# Mutations in a minibinder against a sensor of ECF-type sigma factor

The target was a sensor of ECF-type sigma factor from unclassified Flavobacteriaceae.

Target sequence: MINLKNRLFLLLLIMSFGMQAQIKIKRQGKEKIQALKIAYLTDKLDFTEKEAERFWPIYNKFDKKLMELRTAERYKIKKALKDAGGIEAISEDNAKMIIREMIALEKEIYHIKKAFFDSLKKVIASKKIIQLQIAEREFNRSMLRRLRKYK

Starting binder: MDPEERFELILLFKEYAEDLGFDFDPEEIRNLTPETILDIAEKVADRAIEQGKSLDEVIDIVGTVAVILLMLLGMSPQEFLNYFFGDDDDD

Predicted complex (target, then binder):
Amino acid sequence: MINLKNRLFLLLLIMSFGMQAQIKIKRQGKEKIQALKIAYLTDKLDFTEKEAERFWPIYNKFDKKLMELRTAERYKIKKALKDAGGIEAISEDNAKMIIREMIALEKEIYHIKKAFFDSLKKVIASKKIIQLQIAEREFNRSMLRRLRKYK
Amino acid sequence: MDPEERFELILLFKEYAEDLGFDFDPEEIRNLTPETILDIAEKVADRAIEQGKSLDEVIDIVGTVAVILLMLLGMSPQEFLNYFFGDDDDD
Repeated sequence: MINLKNRLFLLLLIMSFGMQAQIKIKRQGKEKIQALKIAYLTDKLDFTEKEAERFWPIYNKFDKKLMELRTAERYKIKKALKDAGGIEAISEDNAKMIIREMIALEKEIYHIKKAFFDSLKKVIASKKIIQLQIAEREFNRSMLRRLRKYK
Repeated sequence: MDPEERFELILLFKEYAEDLGFDFDPEEIRNLTPETILDIAEKVADRAIEQGKSLDEVIDIVGTVAVILLMLLGMSPQEFLNYFFGDDDDD
């Protein structure tokens, strides 16, 4: 039965889903994109079963660590600028501190990438490592093109 | 909103629409209003019932789809409720 009381019920039901549903939905969205990326890379890289078994644990560990570092970097810069009242208000001392932290994070990212490639060299050919880089860029471009349809 | 986050939400909504067997116009997503979200929630409920889903499943699907659309609109569930009822606190 669809009537005014059913609309009131829907409104109350939606209210009850609250903040917890938003957190869960954000997590599900990230998981969906990750699943699409894994499917795309699996198709593009044509791994044998042995290669896939050894590759994915390494790839997933690296991808998670890199995402964490990039997120931390964006948060630190955004917070520092907000706390200062914008770029025009930041002190020279605070700007120097932010630059030092950015450099330290880039150094850590470099080490993680180096460890990733060193690990991958043990389990797949270097040609496939290059193919992985190309495929990731193409996946990202594909996702951005699809987004334009809804903008 | 982060364009990546927006795309993630649209993909989730598309998955629900595909599972329920209905199409949607990308323009509907660009032009969301509280009224159209409620209209879509009713359609989602009707389609889920037609497919023989249990009451618990219908409630979960409708609630999840509505919250996805609210996040795309940038409106909290509390603001959504207030849009239809208004604030009546000022006696």

All structures and binding outcomes here were predicted, and none was checked by experiment.

## Isoleucine in place of Ala66, tyrosine in place of Leu81

Binder Ala66 (helix 4) lay against target Ile14, and Leu81 (helix 5) against target Leu11 and Met15. The prediction for this mutant was reduced binding. No reliable complex emerged, possibly because the larger side chains crowded this hydrophobic patch. The starting design remained the running best.

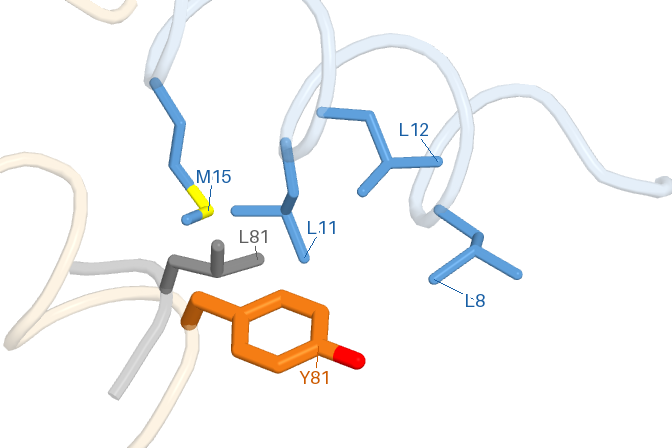
Tyrosine in place of binder Leu81 near target Leu11 and Met15, with the old side chain gray, the new one orange and target residues blue. Dashes in these pictures mark polar contacts in a single prediction; the text goes by what most predictions agree on, which may be fewer bonds.

## Asparagine in place of Glu8, arginine in place of Lys14, arginine in place of Phe24, serine in place of Pro26

Binder Glu8 (helix 1) touched target Gly29, Lys30 and Ile33. Lys14 (helix 1), Phe24 (a loop) and Pro26 (helix 2) surrounded target Tyr150, with Lys14 hydrogen-bonded to it. Predicted affinity fell relative to the running best. The mutant had no dependable binding mode, perhaps because the tyrosine ring lost nonpolar neighbours.

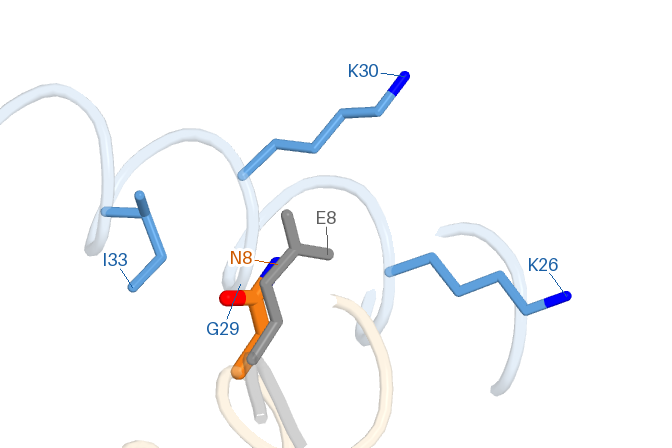
Asparagine in place of binder Glu8, with target Lys26, Gly29, Lys30 and Ile33.

## Serine in place of Leu12, isoleucine in place of Val67, phenylalanine in place of Leu70, threonine in place of Phe84

Binder Leu12 (helix 1) rested on target Ile25, Gln28 and Gly29. In helix 4, Val67 met target Phe17 and Ile25, while Leu70 grazed target Ile14. Phe84 (helix 5) covered target Leu11. In short, the mutant was predicted to be far worse. Its placement was uncertain, and small polar residues at 12 and 84 plausibly removed hydrophobic packing.

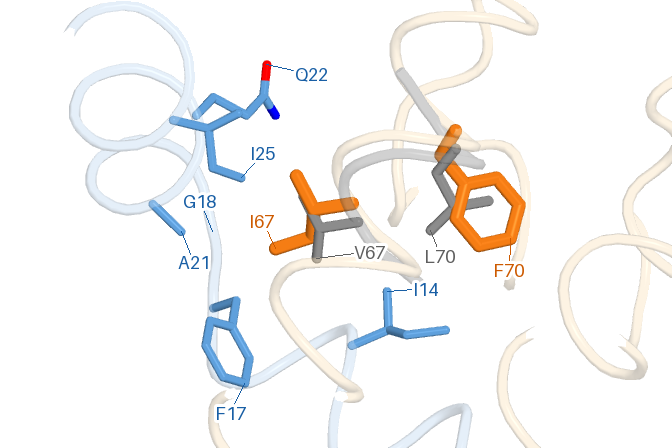
Isoleucine in place of binder Val67 and phenylalanine in place of Leu70, near target Ile14, Phe17 and Ile25.

## Leucine in place of Glu8, threonine in place of Arg30, glutamate in place of Asp46, threonine in place of Ile59

Binder Glu8 lay beside target Lys30, and Arg30 (helix 2) touched target Lys151 and hydrogen-bonded to the target's Lys149 backbone. Asp46 (helix 3) had no stable partner, and Ile59 (helix 4) met target Leu13. Judged against the running best, the mutations conferred little change in predicted binding and were not kept. The new side chains preserved their predecessors' packing partners, so the lost backbone hydrogen bond appeared dispensable.

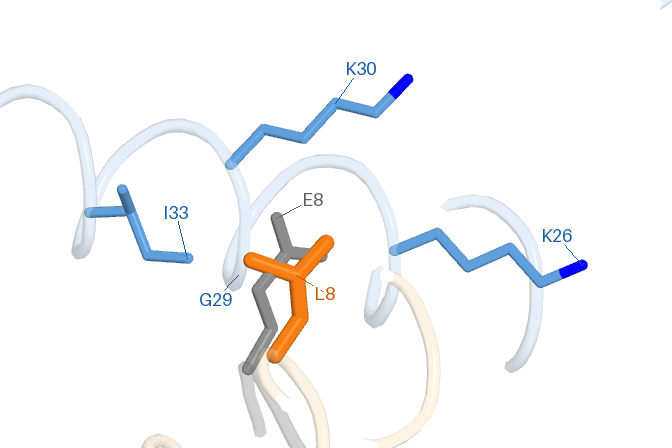
Leucine in place of binder Glu8, with target Gly29, Lys30 and Ile33.

## Leucine in place of Phe7, isoleucine in place of Leu12, phenylalanine in place of Glu15, phenylalanine in place of Val67

In binder helix 1, Phe7 touched target Ile33, Met143, Arg146 and Leu147, and Glu15 formed a salt bridge with target Lys32. Leu12 and Val67 both met target Ile25. Relative to the running best, predicted binding deteriorated. Without a credible complex the cause was unclear, although the missing charge at 15 and the bulk at 67 were candidates.

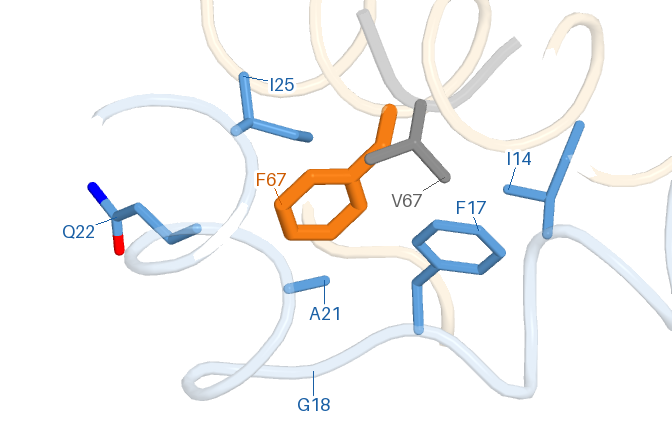
Phenylalanine in place of binder Val67, near target Phe17, Ala21 and Ile25.

## Isoleucine in place of Arg6, tyrosine in place of Leu12, isoleucine in place of Leu38, glutamine in place of Phe85

Binder Arg6 (helix 1) hydrogen-bonded to the target's Tyr150 backbone, and Leu12 lay over target Gly29. Leu38 (helix 3) touched target Arg7, Leu10 and Leu11, and Phe85 (helix 5) covered target Leu8 and Leu11. The predicted effect was weaker binding. No arrangement was well supported; tyrosine may have fitted poorly, or glutamine may have left the leucines poorly covered.

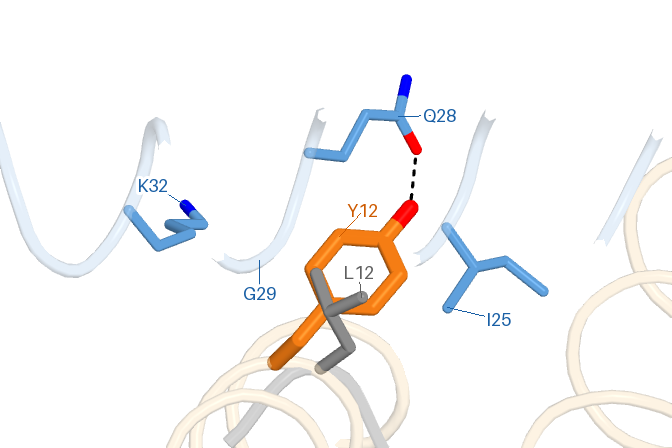
Tyrosine in place of binder Leu12, with target Ile25, Gln28, Gly29 and Lys32.

## Glutamate in place of Leu12, glycine in place of Tyr16

In helix 1, binder Leu12 contacted target Ile25, Gln28 and Gly29, whereas Tyr16 made no lasting target contact. Predicted affinity fell sharply, and the mutant could not be placed reliably. Glutamate probably suited the largely nonpolar site poorly, and flexible glycine may have destabilized the helix.

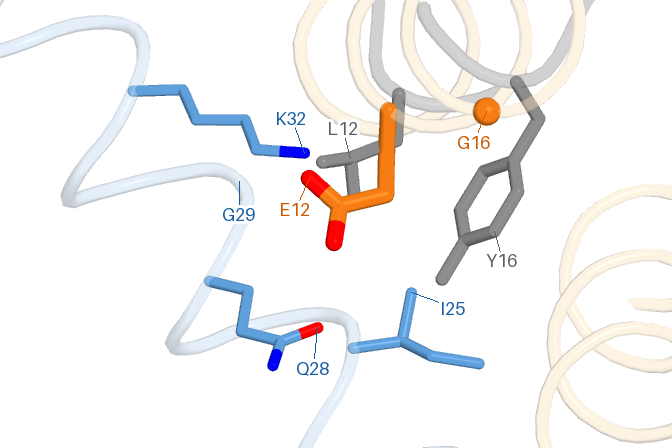
Glutamate in place of binder Leu12 and glycine in place of Tyr16, near target Ile25, Gln28, Gly29 and Lys32.

## Phenylalanine in place of Pro3, glutamine in place of Ala45

Binder Pro3 (helix 1) only brushed target Leu147, and Ala45 (helix 3) had no consistent partner. In a word, the prediction was better, and this mutant became the running best. Phe3 packed against target Leu147 and Lys151, and Gln45 hydrogen-bonded to target Asn6. Both longer side chains apparently reached unused surface.

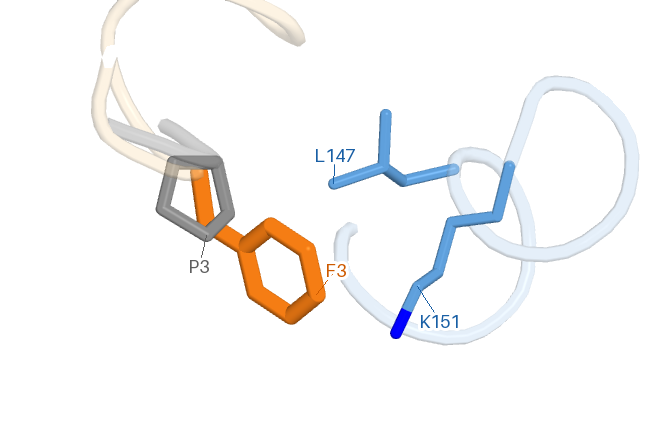
Phenylalanine in place of binder Pro3, with target Leu147 and Lys151.

## Glutamine in place of Glu8, glutamate in place of Lys14, methionine in place of Leu38, leucine in place of Val67

In the running best, binder Glu8 paired with target Lys30, and Lys14 sat near the similarly charged target Arg146 and Lys149. Leu38 touched target Arg7, Leu10 and Leu11, and Val67 target Phe17 and Ile25. Together the mutations conferred improved predicted binding and were carried forward.

Glu14 formed a salt bridge with target Arg146 and a hydrogen bond with target Tyr150, while Leu67 additionally reached target Ala21 and Gln22. Met38 kept the same partners, and Gln8 gave up the salt bridge. Turning repulsion into attraction and packing more fully were likely contributors, though neither was isolated.

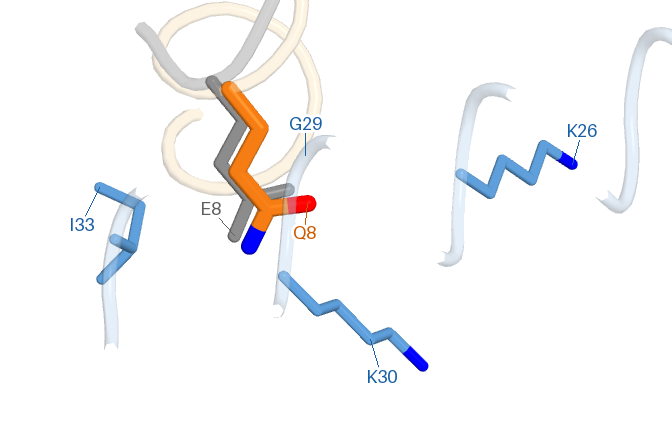
Glutamine in place of binder Glu8, with target Gly29, Lys30 and Ile33.

## Proline in place of Phe3, glutamate in place of Leu12, aspartate in place of Glu15, glutamate in place of Pro26

Binder Phe3 now touched target Leu144 and Leu147, and Pro26 target Lys149 and Tyr150. Leu12 covered target Ile25, and Glu15 paired with target Lys32. Predicted binding deteriorated relative to the running best. Asp15 kept its salt bridge, Glu26 gained one with target Lys149, and Glu12 hydrogen-bonded to the target's Gly29 backbone. These apparently failed to offset thinner packing at 3 and the cost of burying a charge at 12.

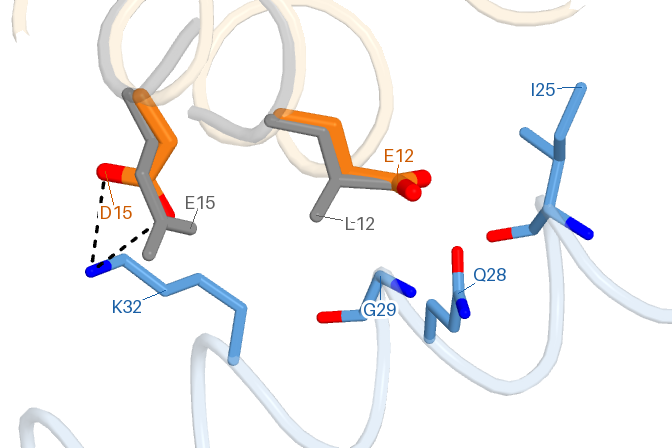
Glutamate in place of binder Leu12 and aspartate in place of Glu15, near target Ile25, Gly29 and Lys32.

## Valine in place of Ile10, serine in place of Met71

Binder Ile10 (helix 1) met target Leu147 and Tyr150, and Met71 (helix 4) spanned target Gln22, Ile25 and Lys26. The prediction was reduced binding. Val10 retained its partners, but Ser71 no longer reached the target, making the shortened side chain at 71 the likelier cause.

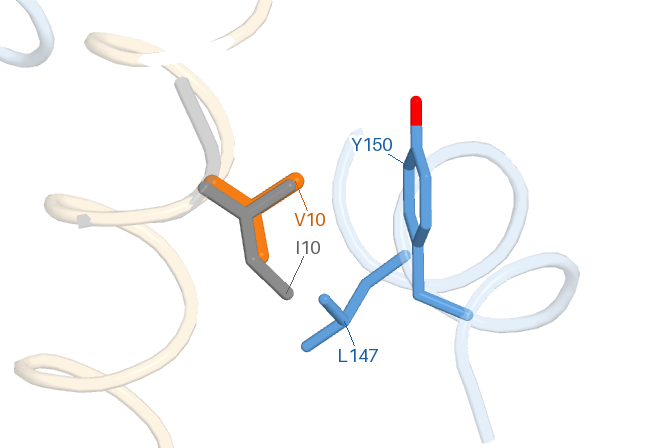
Valine in place of binder Ile10, with target Leu147 and Tyr150.

## Leucine in place of Ile10, methionine in place of Leu12, asparagine in place of Gln45, leucine in place of Phe84

Binder Ile10 touched target Leu147 and Tyr150, Leu12 and Phe84 covered target Ile25 and Leu11 respectively, and Gln45 bonded to target Asn6. Predicted affinity dropped below that of the running best. The hydrophobic replacements kept their partners, while Asn45 lost the hydrogen bond and touched target Leu10 instead. Asparagine was perhaps too short, though subtler packing changes could also have mattered.

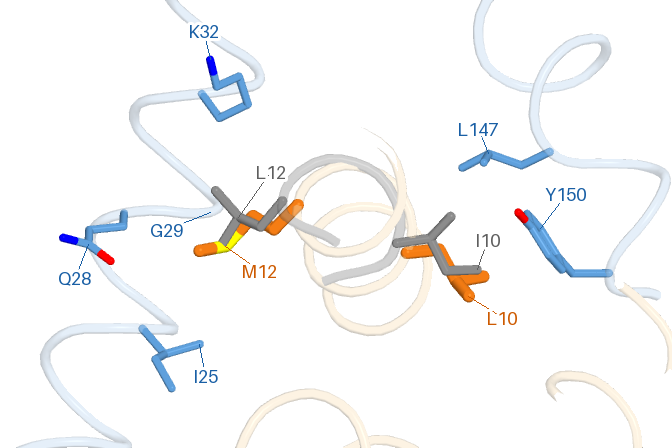
Methionine in place of binder Leu12 and leucine in place of Ile10, near target Ile25, Gly29, Leu147 and Tyr150.

## Aspartate in place of Phe3, leucine in place of Phe7, serine in place of Thr64, valine in place of Pro77

Binder Phe3 touched target Leu144 and Leu147, and Phe7 target Ile33, Met143 and Leu147. Thr64 (helix 4) met target Ile25, and Pro77 (helix 5) target Ile14 and Met15. In brief, this mutant was predicted to be better, and it became the running best.

Asp3 stayed against target Leu147 and formed a salt bridge with target Lys151, a plausible source of the gain. Leu7, Ser64 and Val77 all made sparser contacts, which did not explain the result. Leu7 had also appeared in an earlier weaker mutant, so its effect was not settled.

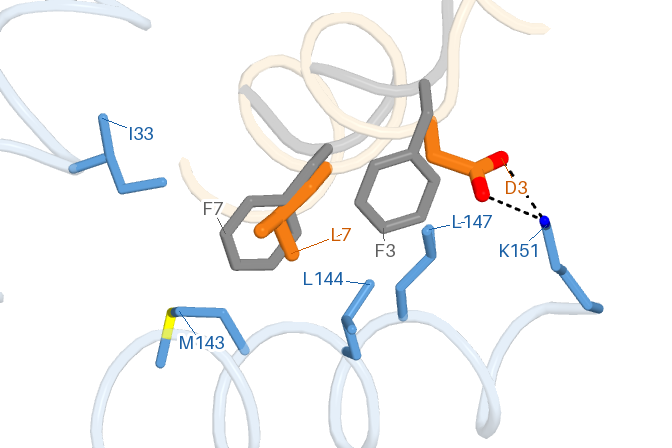
Leucine in place of binder Phe7 and aspartate in place of Phe3, near target Met143, Leu147 and Lys151.

## Phenylalanine in place of Leu7, leucine in place of Glu35, leucine in place of Glu42, lysine in place of Met71

Binder Leu7 touched target Met143 and Leu147, Glu35 and Glu42 (helix 3) both formed salt bridges with target Arg7, and Met71 spanned target Gln22, Ile25 and Lys26. Judged against the running best, the mutations conferred greatly diminished predicted binding. Phe7 and Leu42 broadened their packing, but the salt bridges to target Arg7 vanished, as did Gln45's hydrogen bond, and Lys71 retained only target Gln22. These losses probably outweighed the added packing.

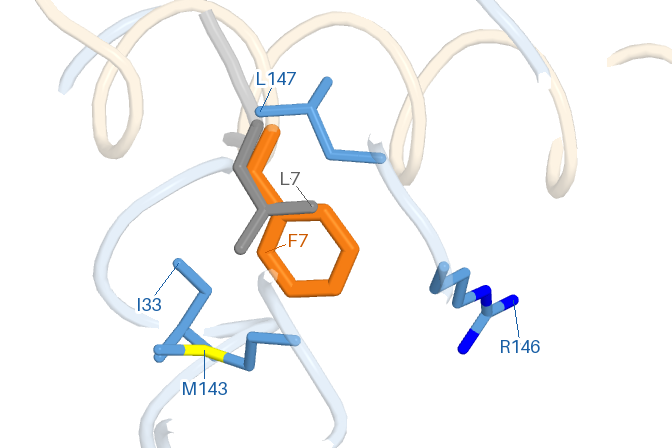
Phenylalanine in place of binder Leu7, with target Ile33, Met143, Arg146 and Leu147.

## Glutamate in place of Gln8, aspartate in place of Glu15

Binder Gln8 touched target Gly29 and Lys30, and Glu15 paired with target Lys32. Predicted binding persisted essentially unchanged, and the mutations were not kept. Glu8 regained the salt bridge with target Lys30 and contact with target Ile33, while Asp15 preserved its pairing. Position 8 seemed tolerant, and either acid appeared adequate at 15.

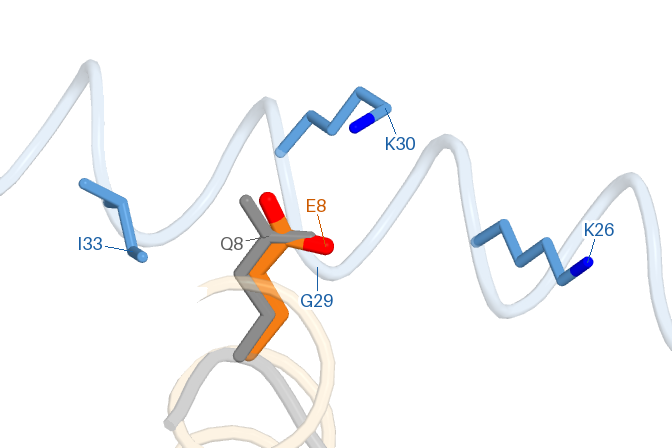
Glutamate in place of binder Gln8, with target Gly29, Lys30 and Ile33.

## The final design

The best design carried Asp3, Leu7, Gln8, Glu14, Met38, Gln45, Ser64, Leu67 and Val77. It was predicted to bind far better than the starting design, with a confidently modelled interface.

Final binder: MDDEERLQLILLFEEYAEDLGFDFDPEEIRNLTPETIMDIAEKVQDRAIEQGKSLDEVIDIVGSVALILLMLLGMSVQEFLNYFFGDDDDD

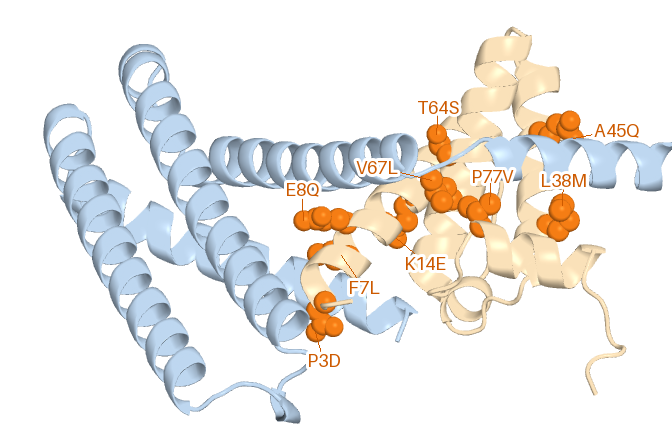
The final complex, with the target pale blue, the binder pale orange and side chains that differ from the start shown as orange spheres.

## What the predictions favored

The predictions favored acidic binder residues facing the target's positive charges: Asp3 at Lys151, Glu14 at Arg146, Glu15 or Asp15 at Lys32, and Glu35 and Glu42 at Arg7. Glutamine at binder position 45 supplied a hydrogen bond to target Asn6.

They also favored hydrophobic cover: binder Leu12, Leu67 and Met71 around target Ile25; Leu81, Phe84 and Phe85 around target Leu11; and Ile10, Phe24 and Pro26 around target Tyr150.

Every mutant that replaced binder Leu12, Met71 or Phe84 was predicted to bind worse, as was the one lacking the acids facing target Arg7. The predictions thus argued against those changes, and against a positive charge at binder position 14. Because mutations always came in groups, these preferences remained inferences.